Student: The target is enterobactin synthase component D from Alphaproteobacteria: MSAALIAALRALLPERLALAASDPRAEATGLWPEEATAMARAVPNRRREFAAGRRAARSALATLGHAPAAIPMAPDRAPLWPEGVTGTISHGAGICLALLGRSEDWAGLGLDLEPALPLPEDTVATICTPAERETVTQDPSGLLSRRLFCAKEATYKAQYAQSRRLLSFHDLEVTFDASGGFSAELLTDCPPFPPATCFAGHSLQTGDILAALVTLPRL

The starting minibinder is: MQELIKEILTEMLEFVKKNKDKLTDKEIKEIGKEFFFLANLLKDEEEKEEYKSSFIFASRKDF

Co-folded model of the target and the binder:
Amino acid sequence: MSAALIAALRALLPERLALAASDPRAEATGLWPEEATAMARAVPNRRREFAAGRRAARSALATLGHAPAAIPMAPDRAPLWPEGVTGTISHGAGICLALLGRSEDWAGLGLDLEPALPLPEDTVATICTPAERETVTQDPSGLLSRRLFCAKEATYKAQYAQSRRLLSFHDLEVTFDASGGFSAELLTDCPPFPPATCFAGHSLQTGDILAALVTLPRL
Amino acid sequence: MQELIKEILTEMLEFVKKNKDKLTDKEIKEIGKEFFFLANLLKDEEEKEEYKSSFIFASRKDF
Repeated sequence: MSAALIAALRALLPERLALAASDPRAEATGLWPEEATAMARAVPNRRREFAAGRRAARSALATLGHAPAAIPMAPDRAPLWPEGVTGTISHGAGICLALLGRSEDWAGLGLDLEPALPLPEDTVATICTPAERETVTQDPSGLLSRRLFCAKEATYKAQYAQSRRLLSFHDLEVTFDASGGFSAELLTDCPPFPPATCFAGHSLQTGDILAALVTLPRL
Repeated sequence: MQELIKEILTEMLEFVKKNKDKLTDKEIKEIGKEFFFLANLLKDEEEKEEYKSSFIFASRKDF
């Protein structure tokens, strides 16, 4: 099951990106001292997830040809990538993924993993814009609400690398095409991006897992 | 009553923000159920949605 997800994501990835996976339920091993400090008071499950994220990230670093390095958690909770590297880490549905690239090639990267289940009904209005909700009410599968959330989470992570801004869910409006590609339109002021910037991404489903991928090329 | 609800919601948000690594996913979900129940008692629809959105952001562990 996770092999199919990884293969599907690799098929969508542009060149010069490294994707790696790890098991977030495995024993919390492989943390470097600079990383372990952030988890000193974490519950065991959180420590396992965090350690898995850093294992996947270091595996992707190796694929990029980068020397092994510590990836501490910054005060804003973002990974503190080595010089010249950018990336994203996500865990969910029994898998952890890290996607890394060189910062000279990529302005930002975002991944999100979600269960293939509708959003809780009482969160739909919070997450989905009025226009998106109209499409959600017409979706017989019930999954569009979760796909919208997944796309927004991936977009948020990707844009954060440049803006360092916390966006609200209604600051983005997502439109999907027939192939699972999507455009996330920025509805608020978010320097350095021009007004109404559209972030391009891909949404996919493998079994009971939804994933969203956003890549921001550096121009 | 509205003001008391907002005070409780604010305290719940601060608790989650400060303790998210010390809370299990189950515990965060249970706090979220109570949070959303209380938020739904607010009369101002814009405030209601702002509190709900803030909780979803506060509960994030990945970045």

Tutor: All structures and outcomes here are computed predictions, and none has been checked by experiment.

Student: What does Phe63Trp do to the binder?

Tutor: It ranks about level, so the starting design remains our template. Phe63, at the end of the binder's tail, rests against target Arg77, Ala78, Tyr156 and Tyr160. Tryptophan also reaches target Pro79 and Lys157, and its backbone hydrogen-bonds to Thr88 and Ile89, yet this brings no clear benefit.

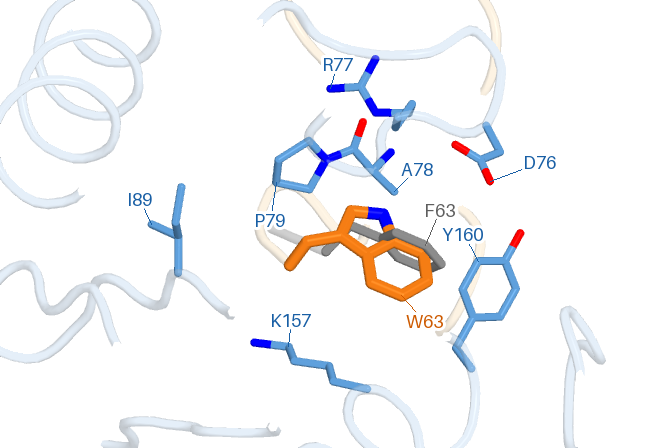
Phe63Trp, with the old side chain in gray, the new one in orange and target residues, including Arg77, Pro79 and Tyr160, in blue. Only one of the repeated predictions is pictured each time, with dashes for its possible hydrogen bonds; the discussion ignores those that don't recur across predictions.

Student: And Ile56Leu?

Tutor: There is little difference, and isoleucine stays. From the binder's third helix, it meets a hydrophobic patch of target Ile127, Phe149 and Phe169. Leucine trades Phe149 for Thr126, and is probably similar enough in size and greasiness to substitute.

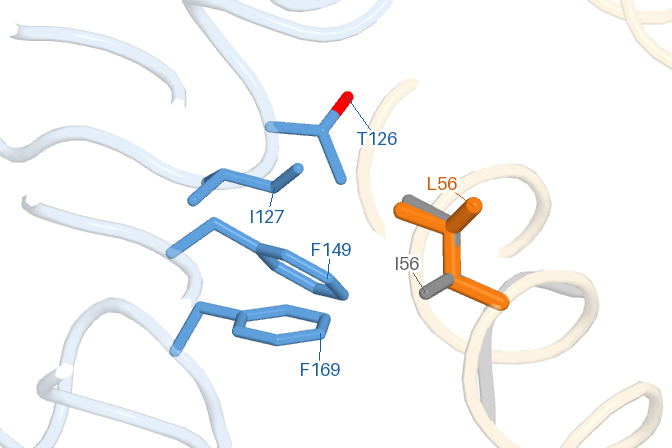
Ile56Leu beside target Thr126, Ile127, Phe149 and Phe169.

Student: How does Arg60Gly fare?

Tutor: It is a predicted loss. Arg60, in the binder's tail, forms a salt bridge with target Glu153 and lies against Tyr156. Glycine holds neither contact and may also loosen the tail, so the template keeps arginine.

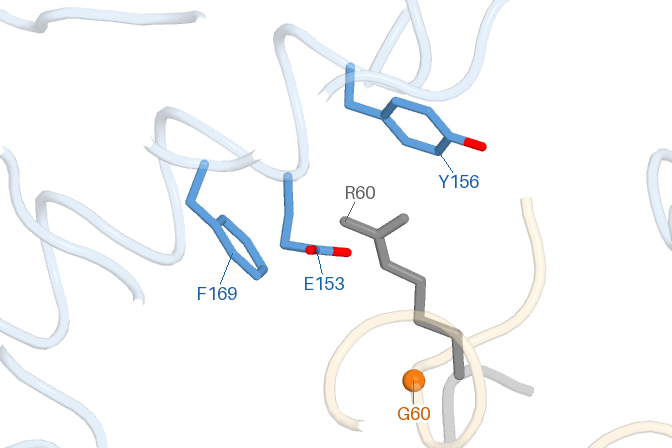
Arg60Gly near target Glu153, Tyr156 and Phe169.

Student: What about Asp21Trp with Phe57Ala?

Tutor: That variant ranks lower and is dropped. In the first helix, tryptophan adds contact with target Phe50 and Met73 but gives up the aspartate's salt bridges to Arg46 and Arg77. In the third, alanine loses the ring's contacts with target Leu167, Ser168 and Phe169. Either change could be responsible.

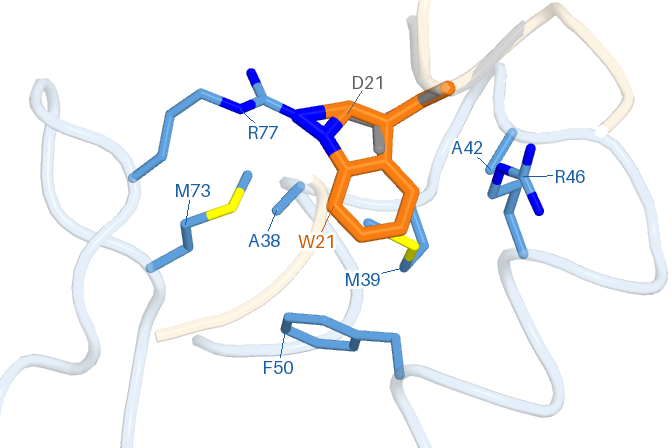
Asp21Trp among target Arg46, Phe50, Met73 and Arg77.

Student: And Asp21Gln with Ser53Met?

Tutor: The predicted loss is large, and neither is kept. The binder can no longer be placed reliably on the target, so there are no new contacts to read. Glutamine lacks the charge that pairs with target Arg46 and Arg77, while methionine might crowd the third helix, where serine only grazes target Thr126, Ser168 and Phe169. Both explanations are conjecture.

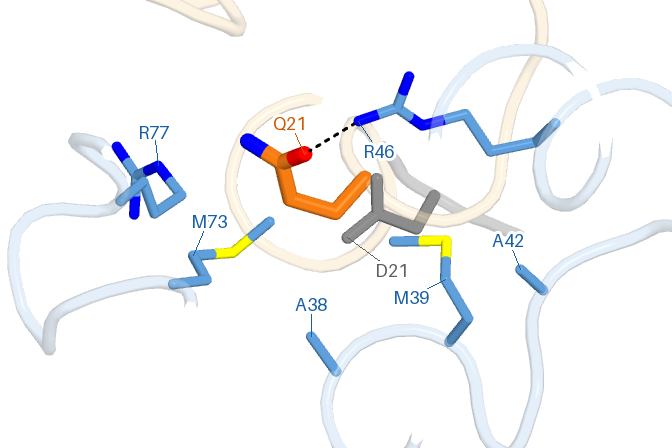
Asp21Gln with target Met39, Ala42, Arg46 and Arg77.

Student: What happens with Phe63Pro?

Tutor: The ranking hardly moves, and the template stands. Proline stays against target Arg77 and Ala78 but leaves Tyr156 and Tyr160, and binder Asp62 loses its hold on target His91. Those contacts appear dispensable here.

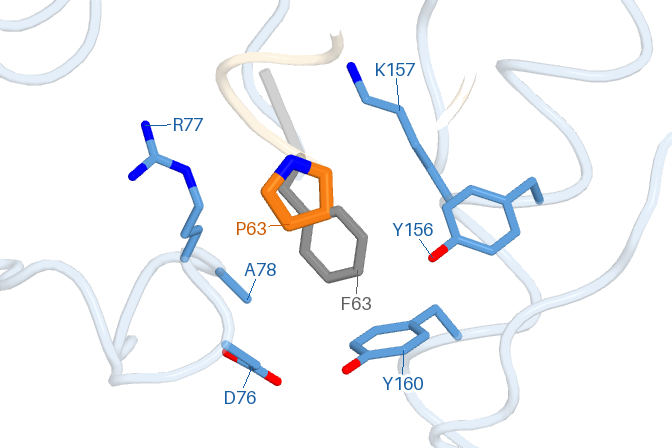
Phe63Pro near target Arg77, Ala78, Tyr156 and Tyr160.

Student: How about Lys61Gln?

Tutor: It comes out about even, so lysine stays. This tail residue leans on target Arg46 and hydrogen-bonds to it through the backbone. Glutamine also hydrogen-bonds to Arg46, which may make it a fair exchange.

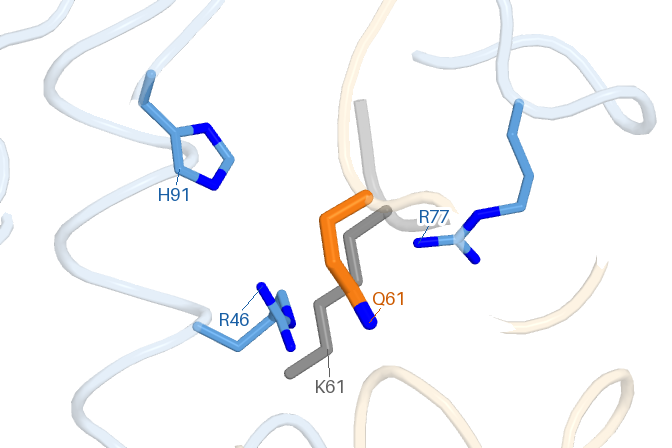
Lys61Gln beside target Arg46, Arg77 and His91.

Student: What do Ile8Lys and Phe63Leu do together?

Tutor: They leave the ranking much as it is, and neither is adopted. Position 8, in the first helix, has no stable target contact with either residue. Leucine at 63 still touches target Ala78, Tyr156 and Tyr160, though not Arg77, again suggesting a tolerant position.

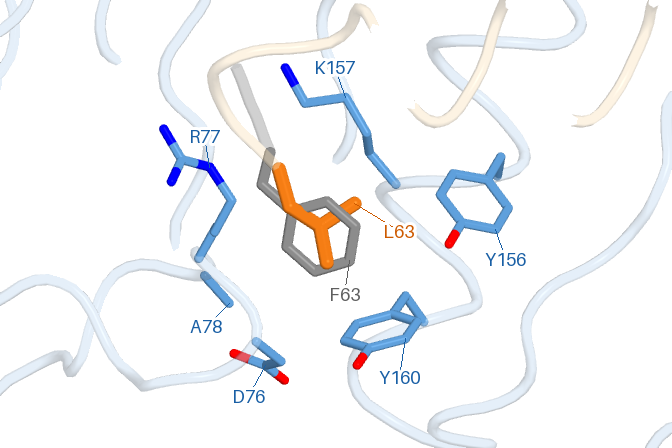
Phe63Leu with target Arg77, Ala78, Tyr156 and Tyr160.

Student: And Lys22Glu?

Tutor: This gives a predicted gain and becomes the template. The lysine, in the first helix, puts a positive charge beside target Arg41. Glutamate keeps the contact and forms a salt bridge, so the likely reason is that attraction replaces repulsion.

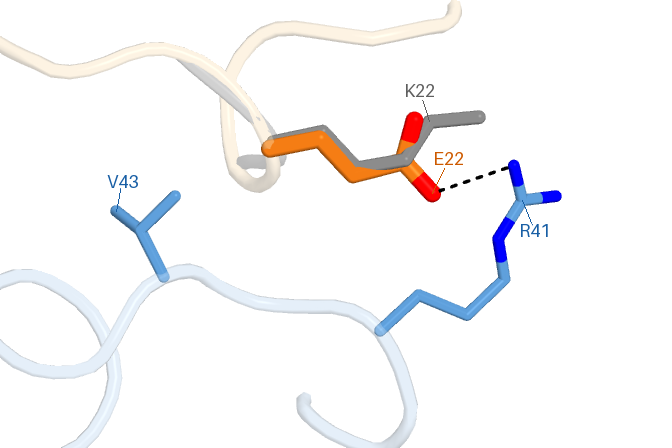
Lys22Glu next to target Arg41 and Val43.

Student: On that template, what about Lys20Asp with Arg60Val?

Tutor: The pair ranks lower and is set aside. Aspartate in the first helix turns a like-charge encounter with target Arg77 into a salt bridge. Valine, however, loses the bridge to target Glu153 and the contact with Tyr156. That fits the Arg60Gly result, though this variant cannot separate the two changes.

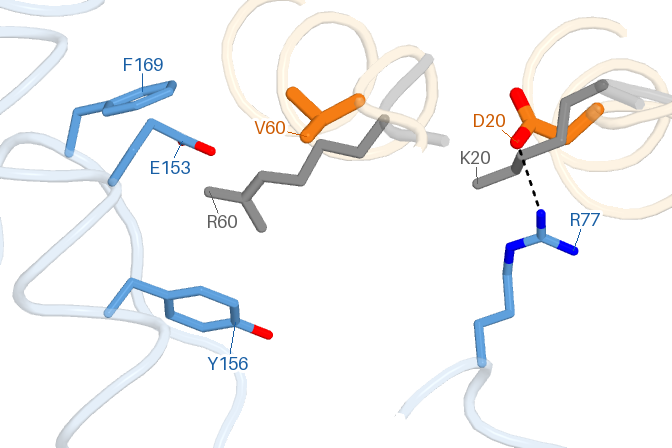
Arg60Val and Lys20Asp with target Arg77, Glu153 and Tyr156.

Student: And Lys20Asp with Ser53Ile?

Tutor: Another predicted loss leaves the template unchanged. The bridge to target Arg77 forms again and isoleucine touches target Thr126, but binder Phe57 loses contact with target Ser168. Position 53 may favor a small residue, since both variants that enlarge it fall behind. Yet so do both with Lys20Asp, and none of these changes appears alone.

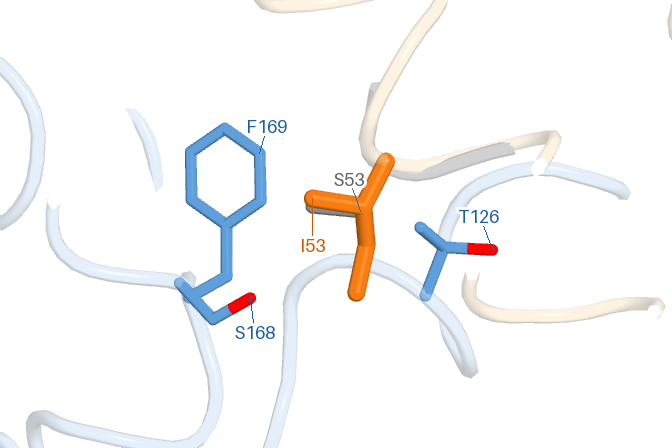
Ser53Ile near target Thr126, Ser168 and Phe169.

Student: What does Glu46Lys do?

Tutor: It ranks higher and is carried forward. Neither residue at this third-helix position of the binder has a lasting contact with the target, so the contacts don't explain the gain.

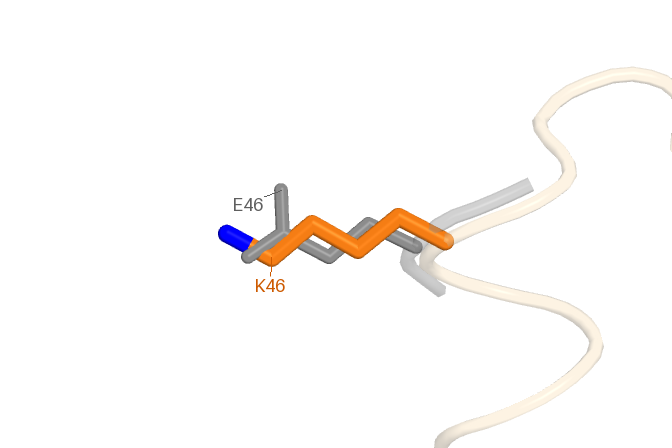
Glu46Lys on the binder, with no target residue close enough to draw.

Student: How does Lys52Asn compare?

Tutor: It ranks below the new template, so lysine stays. Both residues touch target Thr126 from the third helix, and asparagine adds a hydrogen bond to it. But binder Glu49 loses a hydrogen bond to that threonine, and binder Phe36 parts from target Asp122. The new bond may not repay those losses.

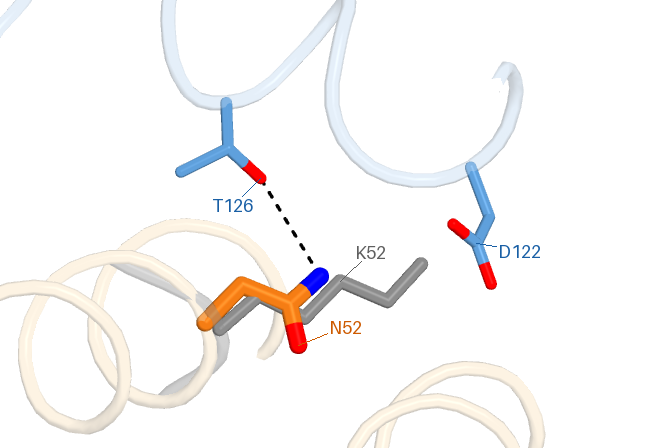
Lys52Asn beside target Asp122 and Thr126.

Student: What about Lys43Glu with Phe57Ile?

Tutor: Together they bring a predicted gain, and both enter the template. Binder position 43 lies in a loop, with no steady target contact before or after. Isoleucine at 57 keeps target Ser168 and Phe169 while exchanging Tyr156 and Leu167 for Leu166, and binder Ser53 gains a hydrogen bond to target Ser168. The helix may sit better, but neither change can be credited alone.

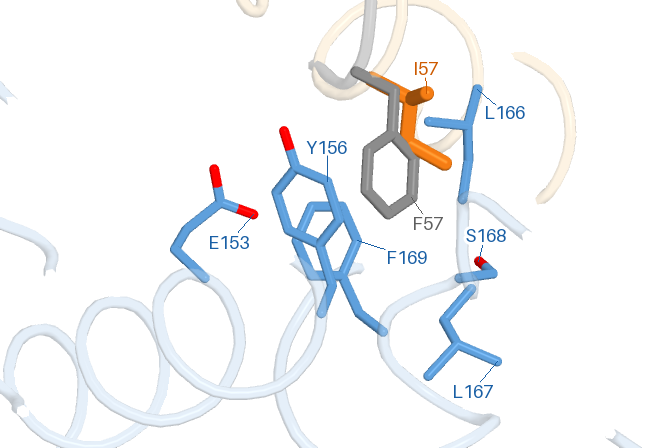
Phe57Ile among target Tyr156, Leu166, Leu167, Ser168 and Phe169.

Student: And Asp25Leu with Phe36Tyr?

Tutor: The result is a predicted loss, and neither is kept. Both lie in the second helix. Leucine removes a negative charge near target Glu49 but makes no stable contact of its own, while tyrosine meets target Asp122 and Thr123 just as phenylalanine does. The contacts give no clear reason for the drop.

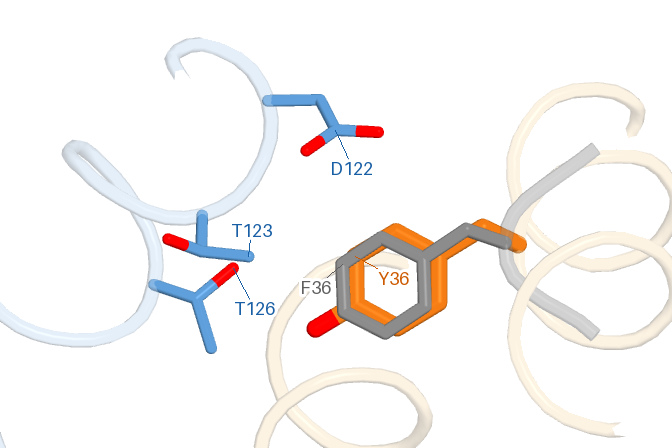
Phe36Tyr near target Asp122, Thr123 and Thr126.

Student: Which design ranks highest overall?

Tutor: The one carrying Lys22Glu, Lys43Glu, Glu46Lys and Phe57Ile, a large predicted gain over the start, with a confidently modelled interface. Its sequence is: MQELIKEILTEMLEFVKKNKDELTDKEIKEIGKEFFFLANLLEDEKEKEEYKSSFIIASRKDF

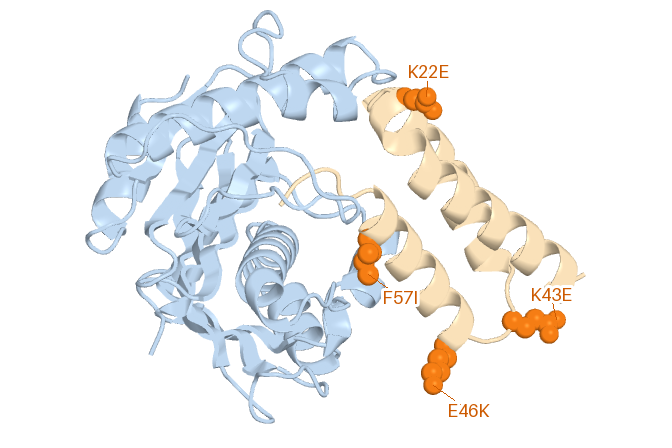
The final complex, with the target in pale blue, the binder in pale orange and side chains that differ from the start as orange spheres.

Student: So what does this target want from a binder?

Tutor: The predictions favor acidic residues at binder positions 21 and 22, facing target Arg46, Arg77 and Arg41, and arginine at 60, paired with target Glu153. They favor hydrophobic side chains at 56 and 57 around target Phe169, lysine over asparagine at 52 beside target Thr126, and perhaps a small polar residue at 53. Position 63 accepts several nonpolar shapes, with no clear reward for extra bulk.

They disfavor a positive charge at 22 and removing the arginine at 60. Less certainly, because those changes come in pairs, they disfavor neutralizing 21, shrinking 57 to alanine or enlarging 53. A new salt bridge or hydrogen bond does not guarantee a predicted gain, so weigh it against what the rest of the interface gives up.